# How does a nanobody fit the surface of ClpS?

A methionine on one of the target's helices lies against the nanobody's CDR2 loop, part of a largely helical site that mixes hydrophobic and polar side chains. The target is the ATP-dependent Clp protease adaptor protein ClpS from Synechocystis, and the binder is a 112-residue nanobody (VHH). All structures and binding outcomes here are computed predictions, untested by experiment.

Target sequence: MATEVLNKPSNSTIRKHAPRYRVLLHNDDFNSMEHVVQTLIQTVAGMTQPQAVDIMMEAHVNGMSLVITCELEHAEFYCETLRSHGLSSTIEPDE

Starting nanobody: EVQLVESGGGLVQAGGSLRLSCVASGISLSRKVLAWYRQPPGNERDWVATIFDDDTINADSVKGRFTVSRDNAKNTLYLQMNSLEPEDTATYYCWDFERRIWGQGTLVTVSS

Modelled complex:
């Protein structure tokens, strides 16, 4: 009777915590609401239309709005993608 | 002191039309971010449409059928609803996003 032995993963480096960053959308008066909303939906995985509308309206009323909190590499991607579509976006560390 | 009052709801046959009004007092609706929401029976409020200045956006479920508009002289927000379906049955609310104020709602019932 042959027994198959599963090897445990060898010593590898796995990060358990990544620093979190907030992706912000800033108010702008040049883009249509449709453009802002569709860009958010297309850029951020899992973004629904009502969520995108709330983010857009909050940015308009308060000057900026939180889009998503995620690890740095994703935050940089989201911010660059939003900016490539003409939106005003920045990232900052999540305290 | 600041109030939003919806009106114009009622019973309508599928395929019919209604126009809802939201009259504001104590606040000017000019240059505000304003929206319509609806709450179907037994469900949560859903976003319907938003207006700022002359720009508008509608939920996909009502696109092409509902039109939001504002008459600043009457301090009134409107929702024109065409080609109504039974799924449009809900209490409709207007919303001032800046002030976080709801109206009391107006019931729309669409019968098949």

Residues are numbered sequentially along each chain, with no antibody numbering scheme. Each step makes one substitution in the working design, the best nanobody so far, and is judged against it.

## Step 1: Ile57Trp

The binder's Ile57, in CDR2, rests against target Met33, Glu34 and Val37. Does Ile57Trp give ClpS a stronger predicted partner?

No, a far weaker one, and isoleucine stays. The variant cannot be placed reliably on the target, so its contacts are unknown. The bulky indole may not fit the space that isoleucine fills.

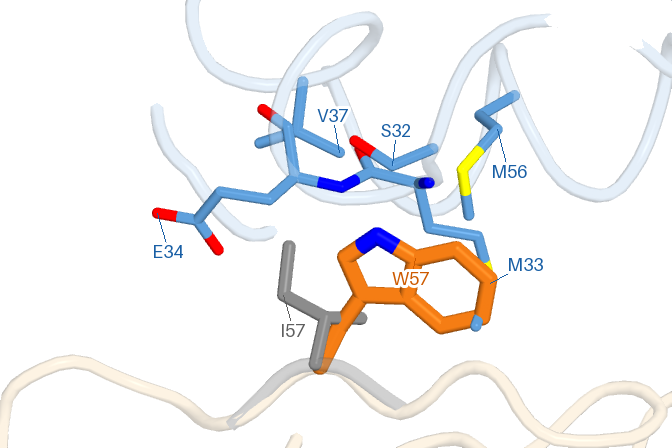
Ile57Trp is laid onto the earlier design's pose, with the old side chain gray, the new one orange and target residues, including Met33, Glu34 and Val37, blue. Only one of the repeated predictions is pictured each time, with dashes for its possible hydrogen bonds; the text follows the consensus of the predictions, so the two can differ.

## Step 2: Ile57Tyr

Ile57Tyr replaces the same isoleucine, beside target Met33, Glu34 and Val37, with tyrosine. Should this variant bind worse than the working design?

Yes, it is predicted to bind far worse and is dropped. Again no trustworthy binding arrangement emerges. The two results suggest that this spot suits a compact, branched side chain better than a large aromatic one.

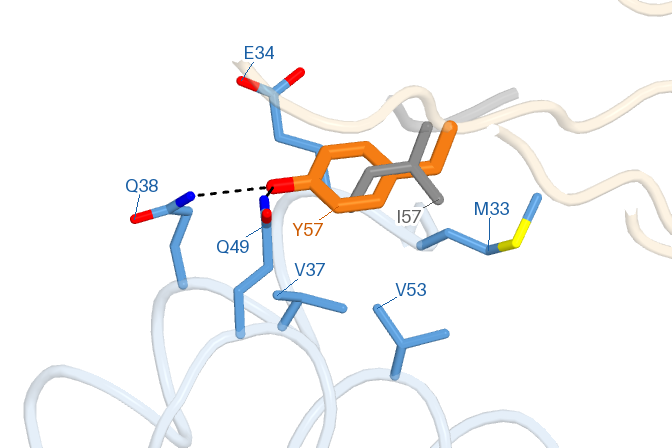
Ile57Tyr is shown with target residues including Met33, Glu34 and Val37.

## Step 3: Phe52Lys

Phe52, in CDR2, lies against target Met33 and His60. Is Phe52Lys predicted to strengthen or weaken binding?

It is predicted to strengthen it, and Lys52 enters the working design. Lysine keeps both contacts, adds a hydrogen bond to His60 and forms a salt bridge with target Asp29. Its carbon chain probably preserves the packing while its charged tip suits the polar surroundings.

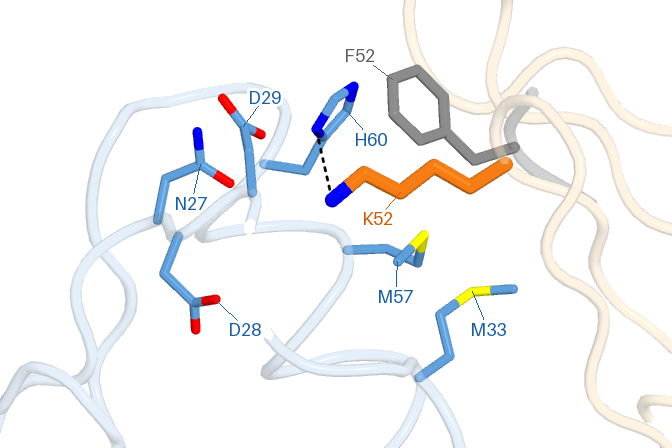
Phe52Lys is shown with target residues including Asp28, Asp29, Met33 and His60.

## Step 4: Phe97Tyr

In the working design, Phe97 of CDR3 leans on target Met57. Is Phe97Tyr likely to gain or lose affinity?

A gain is predicted, and Tyr97 is carried forward. Its ring still meets Met57, so the contacts do not explain the improvement. The added hydroxyl may suit the polar border formed by target Asp54 and Glu58.

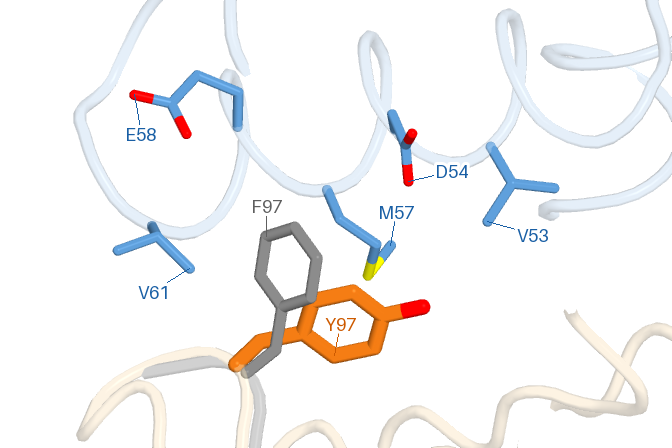
Phe97Tyr appears beside target Val53, Asp54, Met57, Glu58 and Val61.

## Step 5: Val33Ser

The binder's Val33, in CDR1, touches target Met57 and His60. Is predicted binding with Val33Ser better, worse or tied?

Better, so Ser33 joins the working design. Serine trades valine's packing for a hydrogen bond to His60. Elsewhere, binder Thr50 gains contact with target Met57, while binder Asp55 loses contact with target Ser32. A small hydroxyl side chain plausibly makes a better partner for the polar histidine ring.

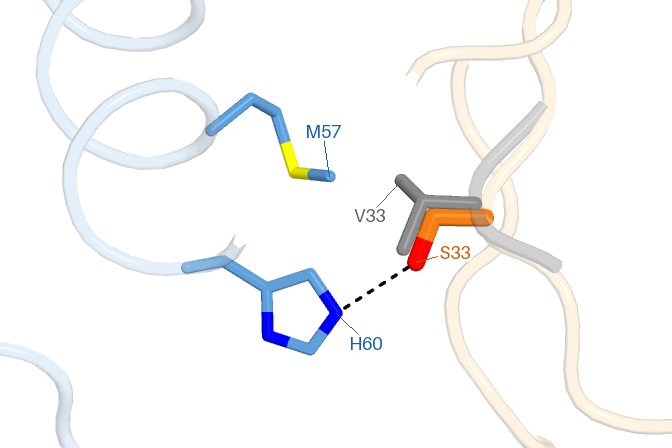
Val33Ser appears beside target Met57 and His60.

## Step 6: Lys52Phe

The binder's Lys52 now sits against target Met33 and His60. Is predicted binding enhanced by Lys52Phe, which restores the starting residue?

No, it is diminished, and lysine stays. Phenylalanine touches the same residues, and the working design's model no longer shows lysine's salt bridge or hydrogen bond, so direct contacts do not explain the difference. A looser attraction to target Asp28 and Asp29 could favor lysine in both comparisons.

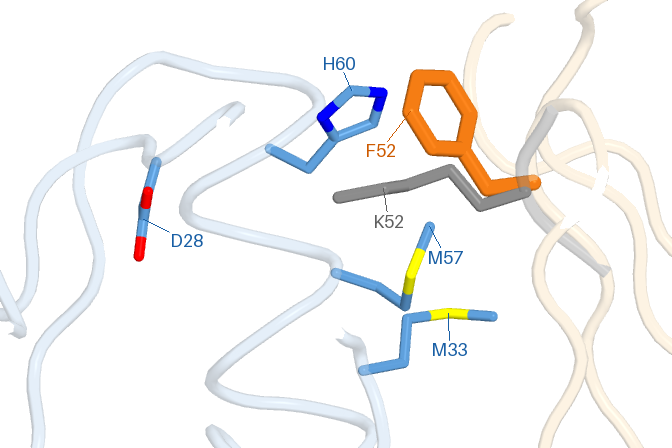
Lys52Phe is shown with target Asp28, Met33, Met57 and His60.

## Step 7: Ala59Lys

Ala59, in CDR2, only grazes target Gln49. Is Ala59Lys expected to give ClpS a stronger partner?

No, an equivalent one is predicted, and alanine remains. Lysine makes the same faint contact, so its charge probably finds nothing useful to pair with.

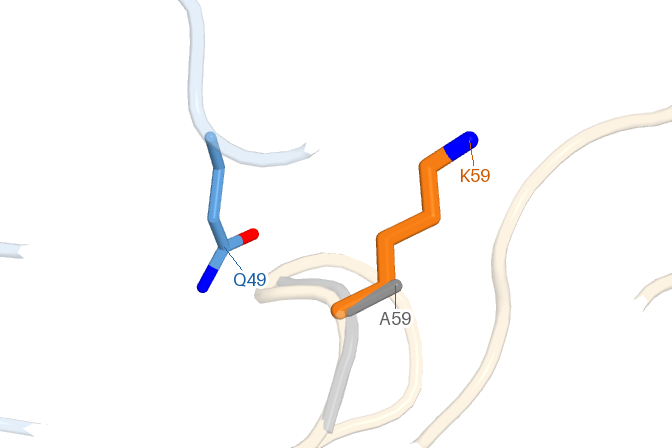
Ala59Lys appears beside target Gln49.

## Step 8: Ala59Leu

Ala59Leu puts a larger hydrophobic side chain where the binder's alanine brushes target Gln49. Should it bind worse than the working design?

No, predicted binding is about the same, and leucine is not adopted. It skims target Gln49 and Pro50, apparently burying too little surface to matter.

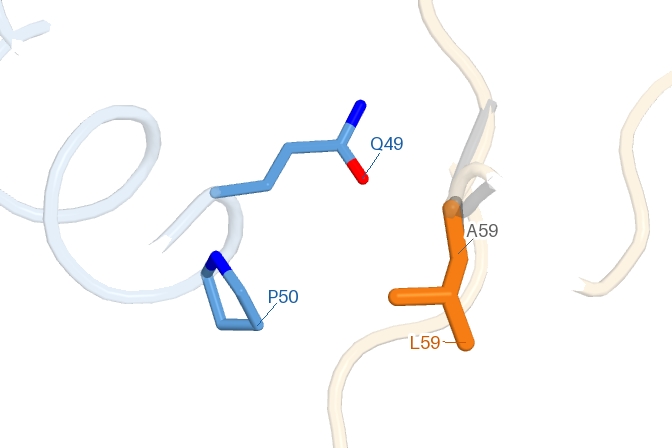
Ala59Leu is shown with target Gln49 and Pro50.

## Step 9: Ile51Tyr

Ile51, in CDR2, has only marginal contact with target Met33. Is Ile51Tyr predicted to strengthen or weaken binding?

Neither: predicted binding stays about level, and Ile51 is retained. Tyrosine is just as marginal to Met33, which suggests that this side chain points away from the interface even though its neighbors in the chain take part.

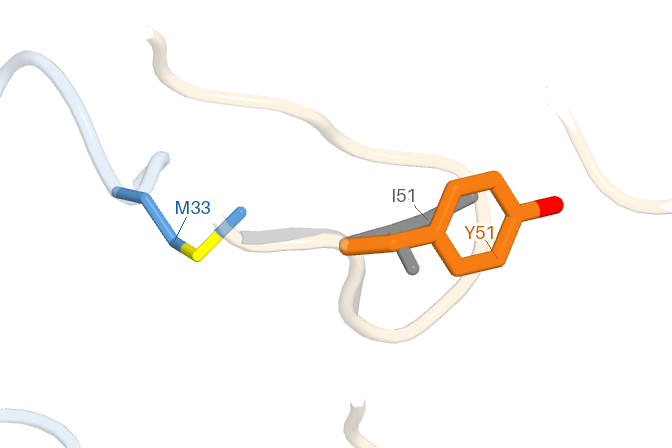
Ile51Tyr appears beside target Met33.

## Step 10: Tyr97Arg

The binder's Tyr97 rests on target Met57. Is Tyr97Arg likely to gain or lose affinity?

A large loss is predicted, so tyrosine stays. Arginine forms salt bridges with target Asp54 and Glu58 and touches Met57 and Val61, and binder Glu98 also meets Val61. In CDR2, however, Thr50 loses target Met33 and Ile57 loses target Glu34. The new charge pairs apparently cannot make up for the missing ring and the disturbed packing.

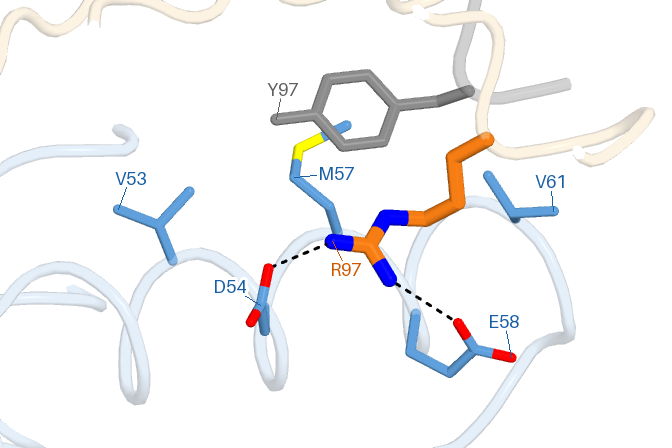
Tyr97Arg is shown with target Val53, Asp54, Met57, Glu58 and Val61.

## Step 11: Thr50Asp

Thr50, in CDR2, nestles against target Met33 and Met57. Does Thr50Asp come out better, worse or tied in predicted binding?

Far worse, and threonine is kept. The model finds no dependable placement for the variant. A likely cause is the cost of burying a negative charge between hydrophobic methionines.

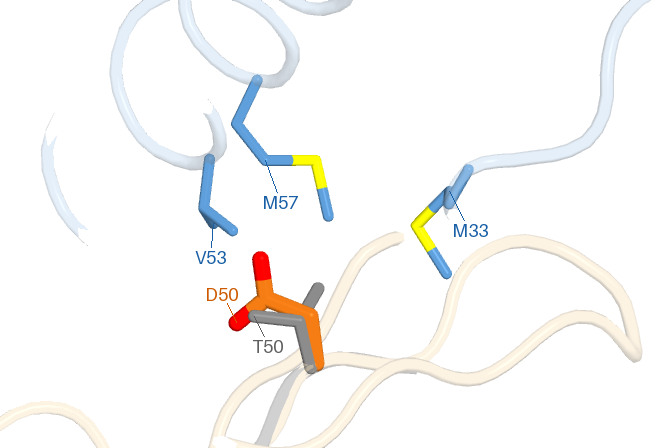
Thr50Asp appears among target Met33, Val53 and Met57.

## Step 12: Asn58Tyr

Asn58, in CDR2, hydrogen-bonds to target Gln49 through its backbone. Does Asn58Tyr enhance predicted binding?

No, it is essentially unaltered, and Asn58 remains. Tyrosine keeps the bond, although the framework's Trp47 loses contact with target Pro50. The swap is probably tolerated because a backbone bond needs no particular side chain.

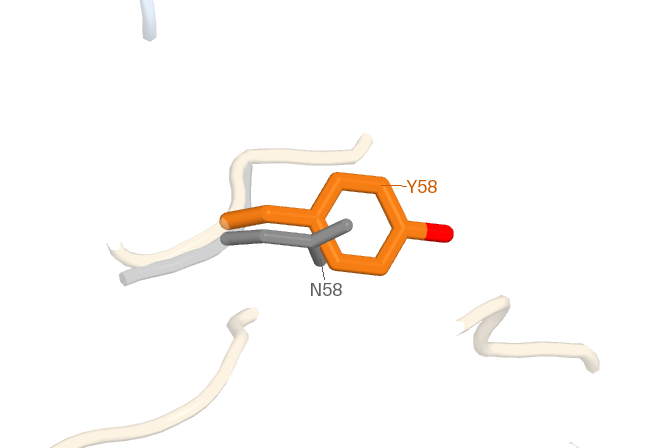
Asn58Tyr is shown with no target residue close enough to be drawn.

## Step 13: Glu98Gln

Glu98, in CDR3, lightly brushes target His60 and Val61. Does Glu98Gln give ClpS a stronger predicted partner?

No, an equivalent one, so the working design is unchanged. Glutamine brushes the same residues, suggesting that the negative charge contributes little here.

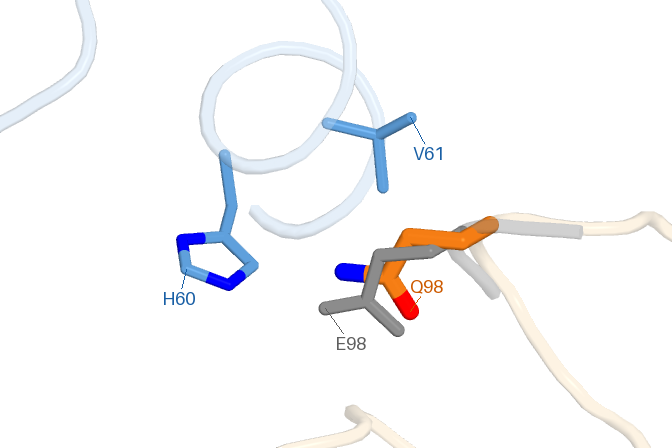
Glu98Gln appears beside target His60 and Val61.

## Step 14: Thr56Ile

Thr56, in CDR2, scarcely reaches target Met33. Should the Thr56Ile variant bind worse than the working design?

No, it is expected to bind about as well, and threonine stays. Isoleucine also only grazes Met33, so its extra hydrophobic surface probably goes unused.

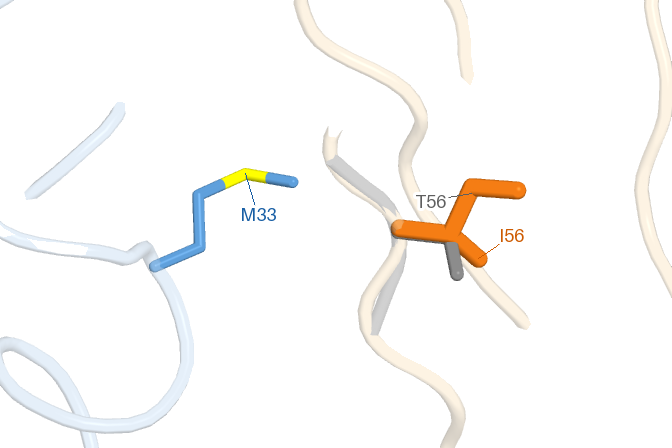
Thr56Ile is shown with target Met33.

## Step 15: Tyr97Ser

Tyr97Ser keeps a hydroxyl in CDR3 but removes the ring that lies on target Met57. Is it predicted to strengthen or weaken binding?

It is predicted to weaken it greatly and is discarded. Serine hardly reaches target Met57 and Val61, and binder Trp47 loses target Pro50. A hydroxyl on a short side chain seems unable to stand in for the ring.

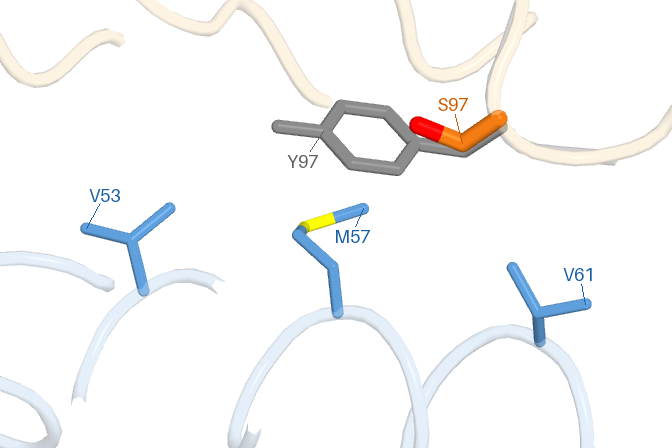
Tyr97Ser appears beside target Val53, Met57 and Val61.

## Step 16: Ala59Gly

Ala59Gly removes the methyl group from the CDR2 residue that skims target Gln49. Is affinity likely to rise or fall?

Likely neither: predicted affinity holds, and alanine is retained. Glycine still skims Gln49. With lysine, leucine and glycine all tolerated, this side chain appears to matter little.

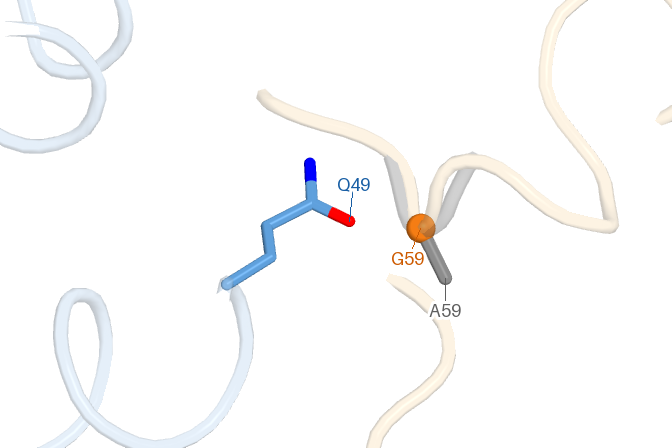
Ala59Gly is shown with target Gln49.

## Step 17: Tyr97Ala

Tyr97Ala leaves only a methyl group where the binder's tyrosine meets target Met57. Is predicted binding better, worse or tied?

Far worse, so Tyr97 remains. Like serine, alanine makes only faint contact with target Met57 and Val61, and binder Trp47 again loses target Pro50. Small polar and small nonpolar residues fare alike, pointing to lost packing as the likely cause.

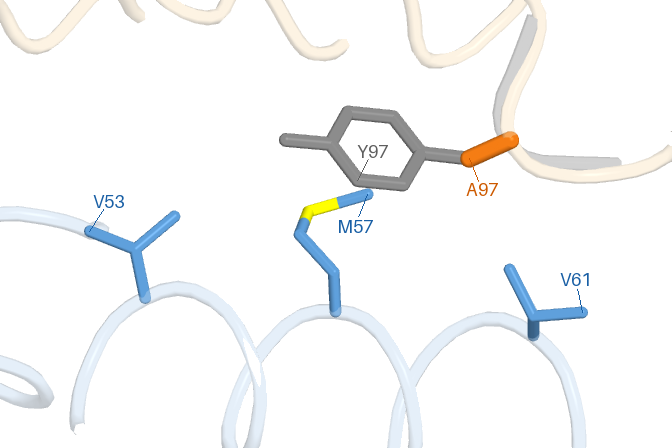
Tyr97Ala is shown with target Val53, Met57 and Val61.

## Step 18: Tyr97His

Tyr97His exchanges the CDR3 tyrosine on target Met57 for a smaller, more polar aromatic residue. Is predicted binding enhanced?

No, it is diminished, though less than with arginine, serine or alanine, and tyrosine is kept. Histidine still lies against Met57. Its ring probably supplies part of the flat packing surface that tyrosine offers.

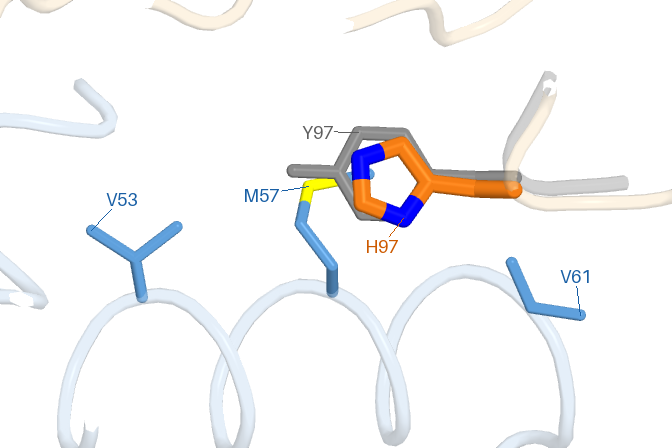
Tyr97His appears beside target Val53, Met57 and Val61.

## Step 19: Asp55Tyr

Asp55, in CDR2, touches target Met33 and hydrogen-bonds to that residue's backbone. Does Asp55Tyr give ClpS a stronger predicted partner?

No, a weaker one, and aspartate stays. Tyrosine loses the hydrogen bond and only brushes Met33, which also loses contact with binder Thr50. Binder Tyr37 gains a hydrogen bond to target Asp54 and binder Glu98 meets target Val61, but these apparently do not offset the looser hold on Met33.

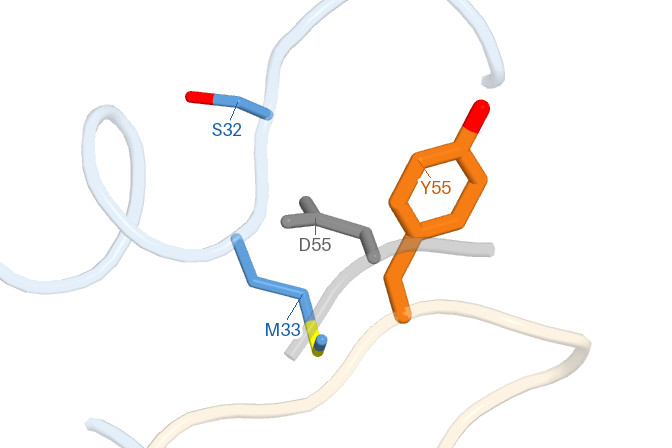
Asp55Tyr is shown with target Ser32 and Met33.

## Which design comes out best?

The best design carries Val33Ser, Phe52Lys and Phe97Tyr. It is predicted to bind far better than the starting nanobody, and its interface is modelled with confidence.

Final nanobody: EVQLVESGGGLVQAGGSLRLSCVASGISLSRKSLAWYRQPPGNERDWVATIKDDDTINADSVKGRFTVSRDNAKNTLYLQMNSLEPEDTATYYCWDYERRIWGQGTLVTVSS

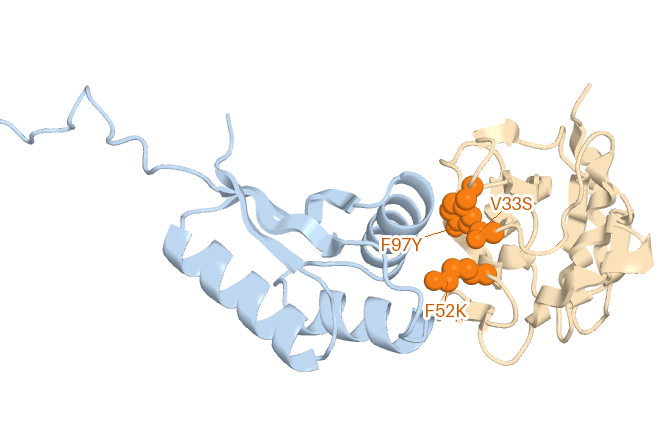
The whole final complex shows the target in pale blue and the binder in pale orange, with the side chains of Val33Ser, Phe52Lys and Phe97Tyr as orange spheres.

## What does ClpS want from a binder?

The predictions favor a close fit around target Met33 and Met57. On the binder, that means a compact hydrophobic residue at position 57, a small uncharged one at 50 and an aromatic ring at 97, where tyrosine is the best of those tried. Polar groups are favored around this core: binder Asp55 bonds to the backbone of target Met33, binder Ser33 bonds to target His60, and binder Lys52 lies along both target residues near an acidic loop.

The final model also places binder Trp47 against target Gln49, Pro50 and Val53. Binder Asn58 and Asp60 hydrogen-bond to Gln49, and binder Arg100 pairs with target Glu58. Of these binder positions only 58 is varied, and it tolerates tyrosine. The substitutions tried at the peripheral positions 51, 56, 59 and 98 make little predicted difference.

The predictions argue against large aromatics at binder position 57, a negative charge at 50, phenylalanine at 52 and tyrosine at 55. They also argue against giving up the ring at 97, even in exchange for new salt bridges.